# Antibody mutations against high-potential iron-sulfur protein

Target, high-potential iron-sulfur protein from Pseudomonadota (residues unprefixed): MNNINRRNFFKISAGAVIGMTVGGVSLRAFAAEPVKLDDPLAAAMKYTHKSEKADQKCANCNLIQGEDGQEWRPCAIFPGKLVAAEGWCSAWVKKV

Starting antibody Fv (heavy chain H:, light chain L:, each numbered sequentially): VH: DVQLKQSGPGLVQPSQSLSITCTVSGFSLKKYLIHWVRQSPGKGLEWLGVIFPNGQTLYNAAFISRLTISKDNSKSQVFFKMNSLQANDTGIYYCGRMYYIGSLDYWGQGTSVTVSS VL: DIQMTQTTSSLSASLGDRVTISCRASQDIGRFLNWYQQKPDGTVKLLIYYASKLYSGVPSRFSGSGSGTDYSLTISNLEQEDIATYFCQQGSSYPLTFGGGTKLEIK

Predicted structure:
Amino acid sequence: MNNINRRNFFKISAGAVIGMTVGGVSLRAFAAEPVKLDDPLAAAMKYTHKSEKADQKCANCNLIQGEDGQEWRPCAIFPGKLVAAEGWCSAWVKKV
Amino acid sequence: DVQLKQSGPGLVQPSQSLSITCTVSGFSLKKYLIHWVRQSPGKGLEWLGVIFPNGQTLYNAAFISRLTISKDNSKSQVFFKMNSLQANDTGIYYCGRMYYIGSLDYWGQGTSVTVSS
Amino acid sequence: DIQMTQTTSSLSASLGDRVTISCRASQDIGRFLNWYQQKPDGTVKLLIYYASKLYSGVPSRFSGSGSGTDYSLTISNLEQEDIATYFCQQGSSYPLTFGGGTKLEIK
């Protein structure tokens, strides 16, 4: 029933790291807030938290940073912010 | 080998334009952001702007009225043009490749620019 | 805009010393703090990113620490090649901004 991302984390403070670990060392790679959709750069890049494209998302973009598998990750476009791994923006470029 | 090579030094007369070409090798401009930074005696290191892989740009507000950054991906070149130079624009101008989260891992050798009074 | 302050503009130390260079941000930058070395010839190299992560190929005698608004770069076992100016830079938001630099000399 409970998805830890949907039920247990309804309050995310500024600077809090969004992520989970599975039996590893500390996985808090970066402390940051999610990028806001009304951020002027996000709007200019048509950023969205949920991609409408079948094969393009932040998780498979060359500009994605941080650890694979995390729901929220840093992106080279948005310094100091996190993008949704399932998100998209107009600067999307296939990961090599 | 990753390298950024900048066009030669510039002696620029007041109110004229500065043009610098940053030629990159060892990586693709379709995959990386290129930033421009200058260093001057009066203000130290100043970020000037960035060009994204898709060709969009973002400029420091203080320079947006006179600065244009563009590129030619097929030639691996980024172009920097700044108009209406004044004496306080004297300094060293760098291009740099973005690494992780707002850091620049490879810098060009710098272009020394002197604006004669 | 986020102002970055390095209050020590120059520092003199002996070979083998441990030195610490401080950097303060005008607001919380979430550890998005980078350190650069600029050699006298103008060559700039990334040393540390995200406050404490060592860039590839940088000697392990360099380390970074800090959080919030206060950050530092530490150089242990100082060597002649470490003569340079050291800059901090915040990568938390545009415009990217730099500290004023700390020039390190070996006496």

All structures and binding effects here are computed, and none is measured.

## The light-chain loops and CDR-H3

Do L:Y50L and L:Y94R together favour or disfavour complex formation?

Prediction: Disfavoured. In CDR-L2, L:Tyr50 rests against Phe30, whereas leucine only grazes Val22. In CDR-L3, L:Tyr94 touches Leu41 and Pro79, but arginine keeps only Pro79, and the antibody shifts. Losing aromatic cover for these hydrophobic residues probably hurts. The starting design remains the current lead.

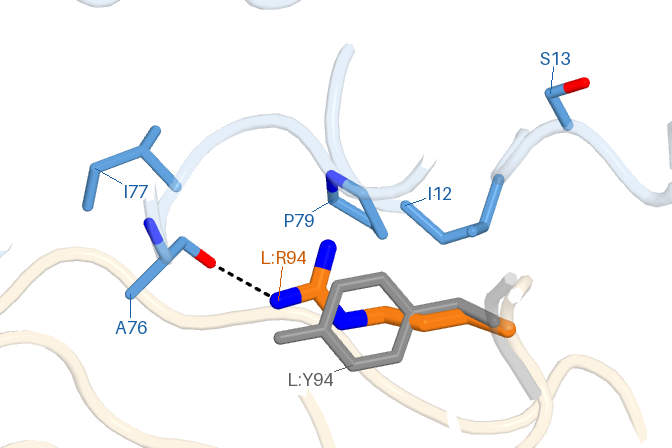
L:Y94R near Ile77 and Pro79, with the old binder overlaid on the new pose (old side chain gray, new orange, target blue). Throughout, dashed lines are the polar contacts of just the one model drawn; some don't hold up in repeat predictions, and the text doesn't count them.

Would the antibody bind better or worse after H:I101L and L:F32Y?

Prediction: Better. In CDR-H3, H:Leu101 keeps isoleucine's Pro74 contact and backbone hydrogen bond to Gln65, and adds Phe30. In CDR-L1, L:Tyr32 gives up Phe30 but retains Ala32 and Gly80. Leucine's different branching may suit this nonpolar patch, though neither mutation is tested alone. Both enter the current lead.

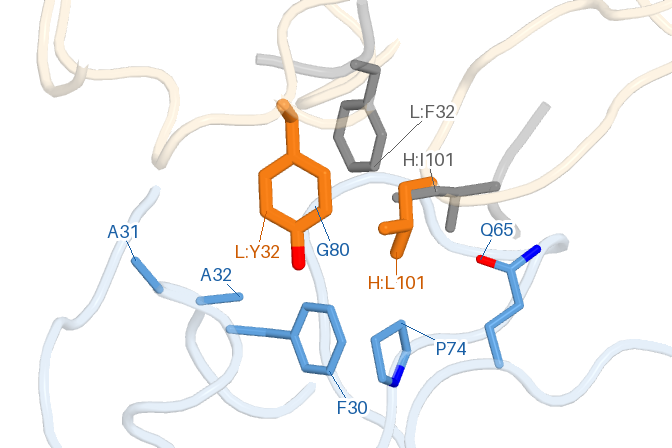
H:I101L and L:F32Y among Phe30, Ala32, Gln65, Pro74 and Gly80.

Is the L:S92M design a stronger binder?

Prediction: No, it binds about as well. Serine and methionine at this CDR-L3 position make the same backbone-to-backbone hydrogen bond with Gly80, which may explain the tolerance. H:Asn54 gains a hydrogen bond to Ser90 without evident benefit. The current lead stands.

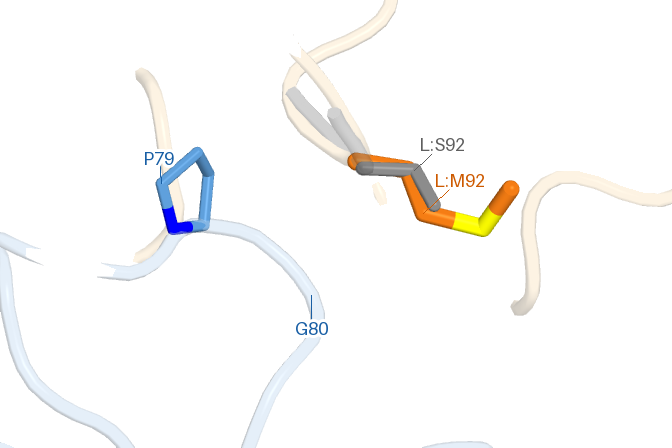
L:S92M beside Pro79 and Gly80.

Would L:S93R with L:Y94E make the antibody bind any differently from the current lead?

Prediction: Yes, more weakly. L:Arg93, like serine, only brushes Pro79. L:Glu94 still meets Pro79, but the pose moves and H:Leu58 loses Phe10. Charged side chains may be poor partners for proline's nonpolar ring. Neither mutation is kept.

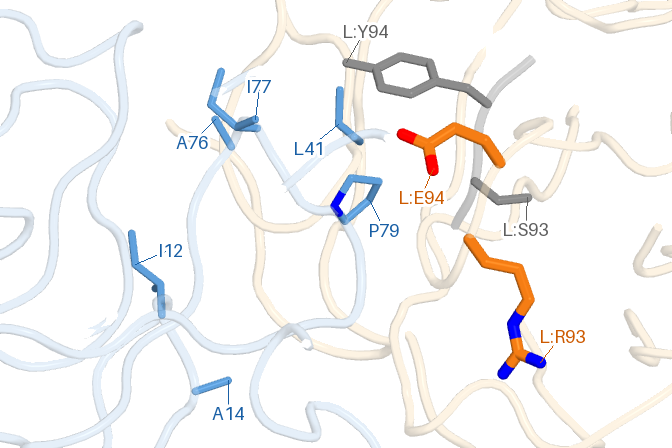
L:S93R and L:Y94E near Leu41, Ile77 and Pro79.

## CDR-H2 and the light-chain tyrosines

What's the verdict on H:F52L with L:Y94D?

Prediction: Unfavourable, with much weaker binding. In the current lead, H:Phe52 of CDR-H2 nestles against Leu41, Met45 and Ile77, while L:Tyr94 covers Pro79. The mutant cannot be placed reliably, so its contacts are unknown. Removing two rings plausibly strips away hydrophobic packing, and the pair is dropped.

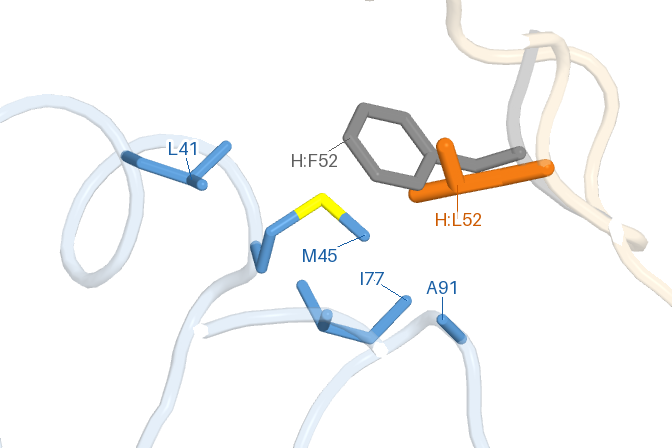
H:F52L near Leu41, Met45 and Ile77.

Where does combining H:Q56E, L:Y32S and L:Y94R belong: stronger binder, weaker binder or no change?

Prediction: Much weaker binder. In CDR-H2, H:Gln56 touches Met45 and donates a hydrogen bond to the Ala44 backbone, which charged glutamate cannot do. The rings lying against Ala32, Gly80 and Pro79 also go. No dependable binding arrangement emerges, and the causes cannot be separated. The current lead stays.

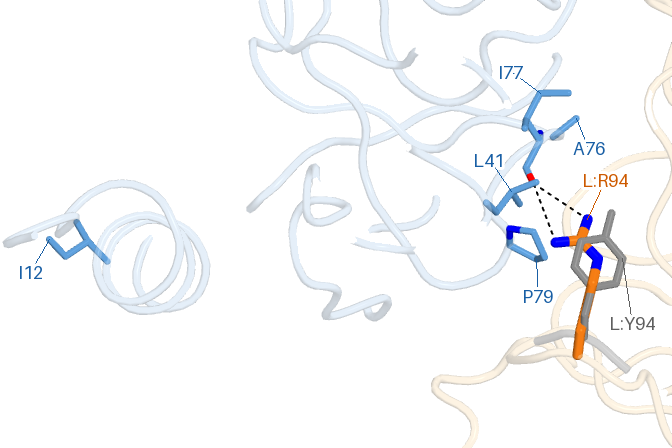
L:Y94R near Leu41, Ile77 and Pro79.

Is complex formation favoured or disfavoured by L:Y94Q alone?

Prediction: Strongly disfavoured. Glutamine still touches Pro79, but the antibody repositions and H:Leu58 leaves Phe10. These contacts hardly explain so large a drop. Since an uncharged replacement also suffers, the likely problem at this position is losing tyrosine's broad ring. L:Tyr94 stays.

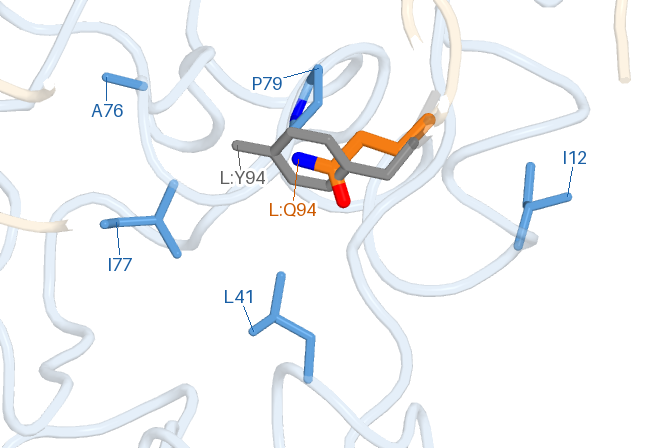
L:Y94Q near Leu41, Ile77 and Pro79.

Would binding be better or worse after L:Y50N and L:Y94D?

Prediction: Far worse. L:Tyr50 lies against Phe30 and hydrogen-bonds to the Ala29 backbone, while L:Tyr94 meets Pro79. Short polar replacements probably cannot fill these spaces, and the modelled complex is too uncertain to show new contacts. Both are discarded.

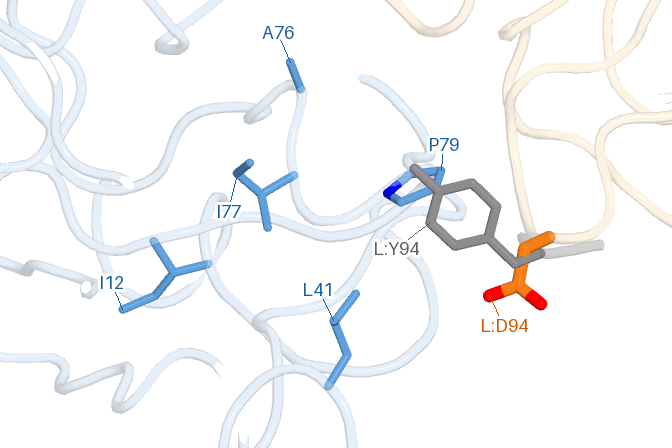
L:Y94D near Leu41, Ile77 and Pro79.

## Across the heavy and light loops

Do H:K31Y, H:Q56M and L:D28W together make a stronger binder?

Prediction: Yes, stronger. In CDR-H1, H:Tyr31 preserves lysine's backbone hydrogen bond to Asn62 and its Val93 and Val96 contacts, and packs against Lys94 instead of bonding to its backbone. H:Met56 likewise trades the Ala44 hydrogen bond for packing, keeping Met45. In CDR-L1, L:Trp28 reaches Phe30, where aspartate had no lasting partner. Added hydrophobic surface is a plausible shared cause. All three join the current lead.

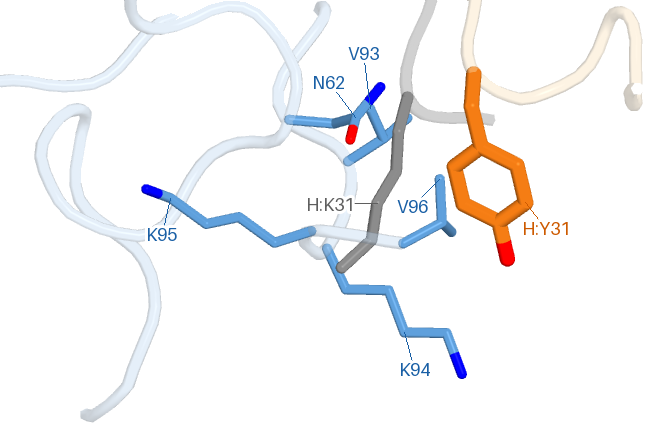
H:K31Y beside Asn62, Val93, Lys94 and Val96.

Would H:N54S with L:G91N change how the antibody binds?

Prediction: Yes, it binds much more weakly. In CDR-H2, the shorter serine loses asparagine's contact with Ala91. In CDR-L3, L:Asn91 packs against Pro79 and bonds backbone-to-backbone with Gly80, both only skimmed by glycine. As the pose shifts, however, H:Phe52 loses Leu41 and H:Met56 loses Ala44. This loosening of CDR-H2 may outweigh the gains, including new contacts by H:Leu58 and L:Tyr94. Neither mutation is retained.

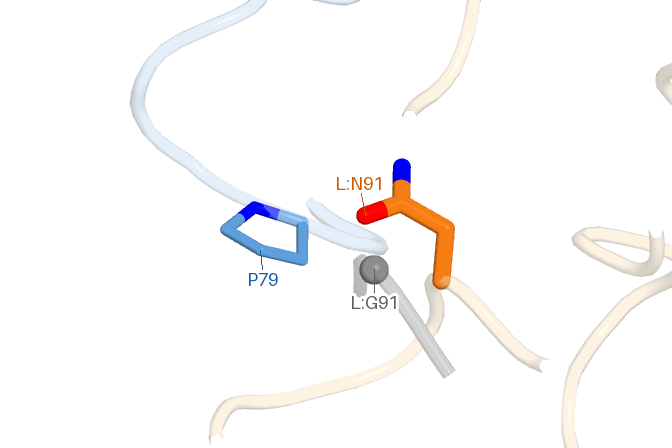
L:G91N beside Pro79.

What's the verdict on H:N54G with H:Y99I?

Prediction: Unfavourable, with far weaker binding. Glycine removes the side chain touching Ala91, and isoleucine replaces the CDR-H3 tyrosine whose backbone bonds to Gln65. No trustworthy pose results. Altered loop shapes could be responsible, but this is uncertain. The current lead is unchanged.

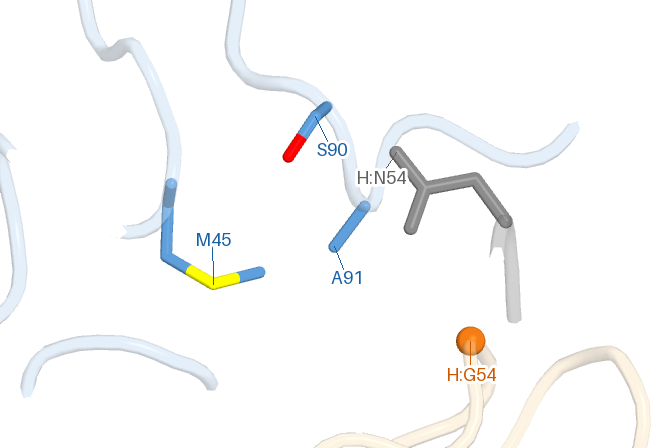
H:N54G near Met45, Ser90 and Ala91.

## CDR-H3 beside Gln65

Do H:Y99I and H:Y100E give a stronger binder, a weaker binder or no change?

Prediction: A much weaker binder. H:Ile99 preserves the backbone bond to Gln65, but H:Glu100 hardly reaches that residue, against which H:Tyr100 packs. The lost ring may matter, although H:Y99I could also contribute. Both tyrosines stay.

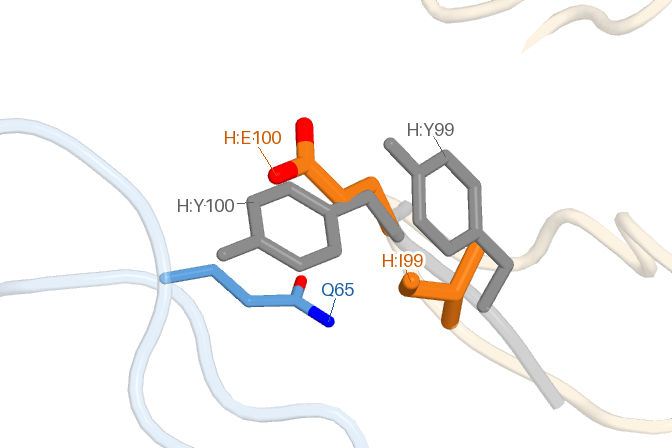
H:Y99I and H:Y100E beside Gln65.

Does H:M98D favour or disfavour complex formation?

Prediction: It favours it. Methionine packs against Ala76, while aspartate only skims Ala76 and Gln65. The antibody resettles: H:Tyr99 loses its Gln65 bond, but H:Tyr100 and L:Tyr94 gain hydrogen bonds to the backbones of Gly66 and Ile77, respectively. The benefit therefore seems indirect, perhaps from the smaller side chain allowing a better fit. This becomes the current lead.

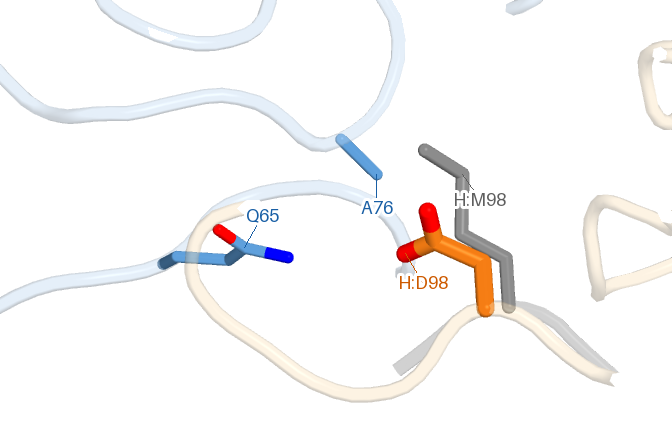
H:M98D near Gln65 and Ala76.

## The light chain beside Gly80

Would the antibody bind better or worse with L:Y32F and L:S92D?

Prediction: Worse. L:Phe32 keeps tyrosine's Gly80 contact and adds Ala32. L:Asp92 forms a backbone bond with Gly80, which serine now only brushes. These gains do not explain the decline; the missing hydroxyl or added charge might. The current lead holds.

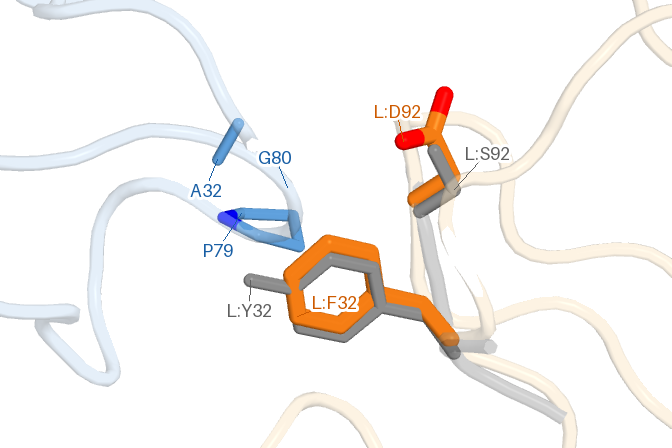
L:Y32F and L:S92D near Ala32, Pro79 and Gly80.

Is the L:Y32A design a stronger binder?

Prediction: No, it is weaker. Tyrosine lies against Gly80, but alanine makes no sustained target contact. L:Ser92 regains its backbone bond to Gly80, apparently too little to replace the ring. L:Tyr32 stays.

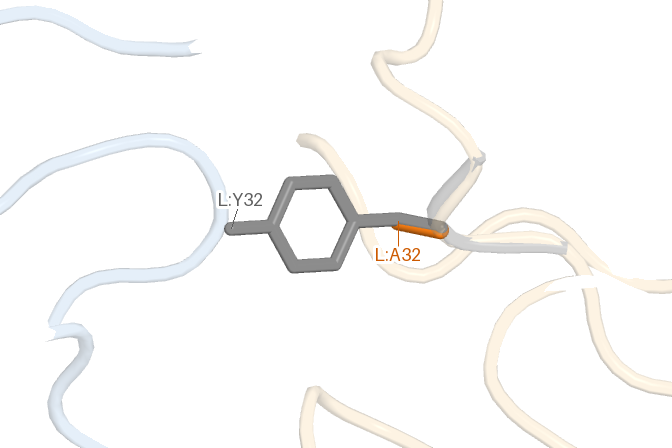
L:Y32A with the old binder overlaid on the new pose and no target residue close enough to draw.

## What the target wants

The best design carries H:K31Y, H:Q56M, H:M98D, H:I101L, L:D28W and L:F32Y, and is predicted to bind far better than the start, with a confidently modelled interface.

Final sequence: VH: DVQLKQSGPGLVQPSQSLSITCTVSGFSLKYYLIHWVRQSPGKGLEWLGVIFPNGMTLYNAAFISRLTISKDNSKSQVFFKMNSLQANDTGIYYCGRDYYLGSLDYWGQGTSVTVSS VL: DIQMTQTTSSLSASLGDRVTISCRASQWIGRYLNWYQQKPDGTVKLLIYYASKLYSGVPSRFSGSGSGTDYSLTISNLEQEDIATYFCQQGSSYPLTFGGGTKLEIK

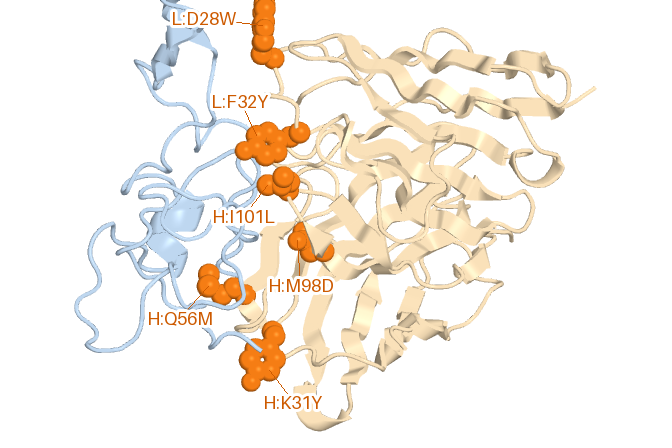
The final complex, with the target pale blue, the binder pale orange and side chains differing from the start as orange spheres.

The predictions favour aromatic and hydrophobic cover: H:Phe52 and H:Met56 around Met45, H:Tyr31 against Val93 and Val96, H:Leu101 against Pro74, and L:Trp28 against Phe30. They also favour keeping H:Asn54 beside Ala91 and H:Tyr100 beside Gln65, though all these preferences come from combined mutations.

Single mutations give firmer support to L:Tyr94 over Pro79, L:Tyr32 over Gly80 and the small, polar H:Asp98, while L:Ser92 tolerates methionine. Hydrogen bonds involving backbone atoms at Asn62, Gln65, Gly66 and Ile77 complete the modelled interface. The predictions argue against replacing its rings with small, polar or charged side chains, especially at L:Tyr94.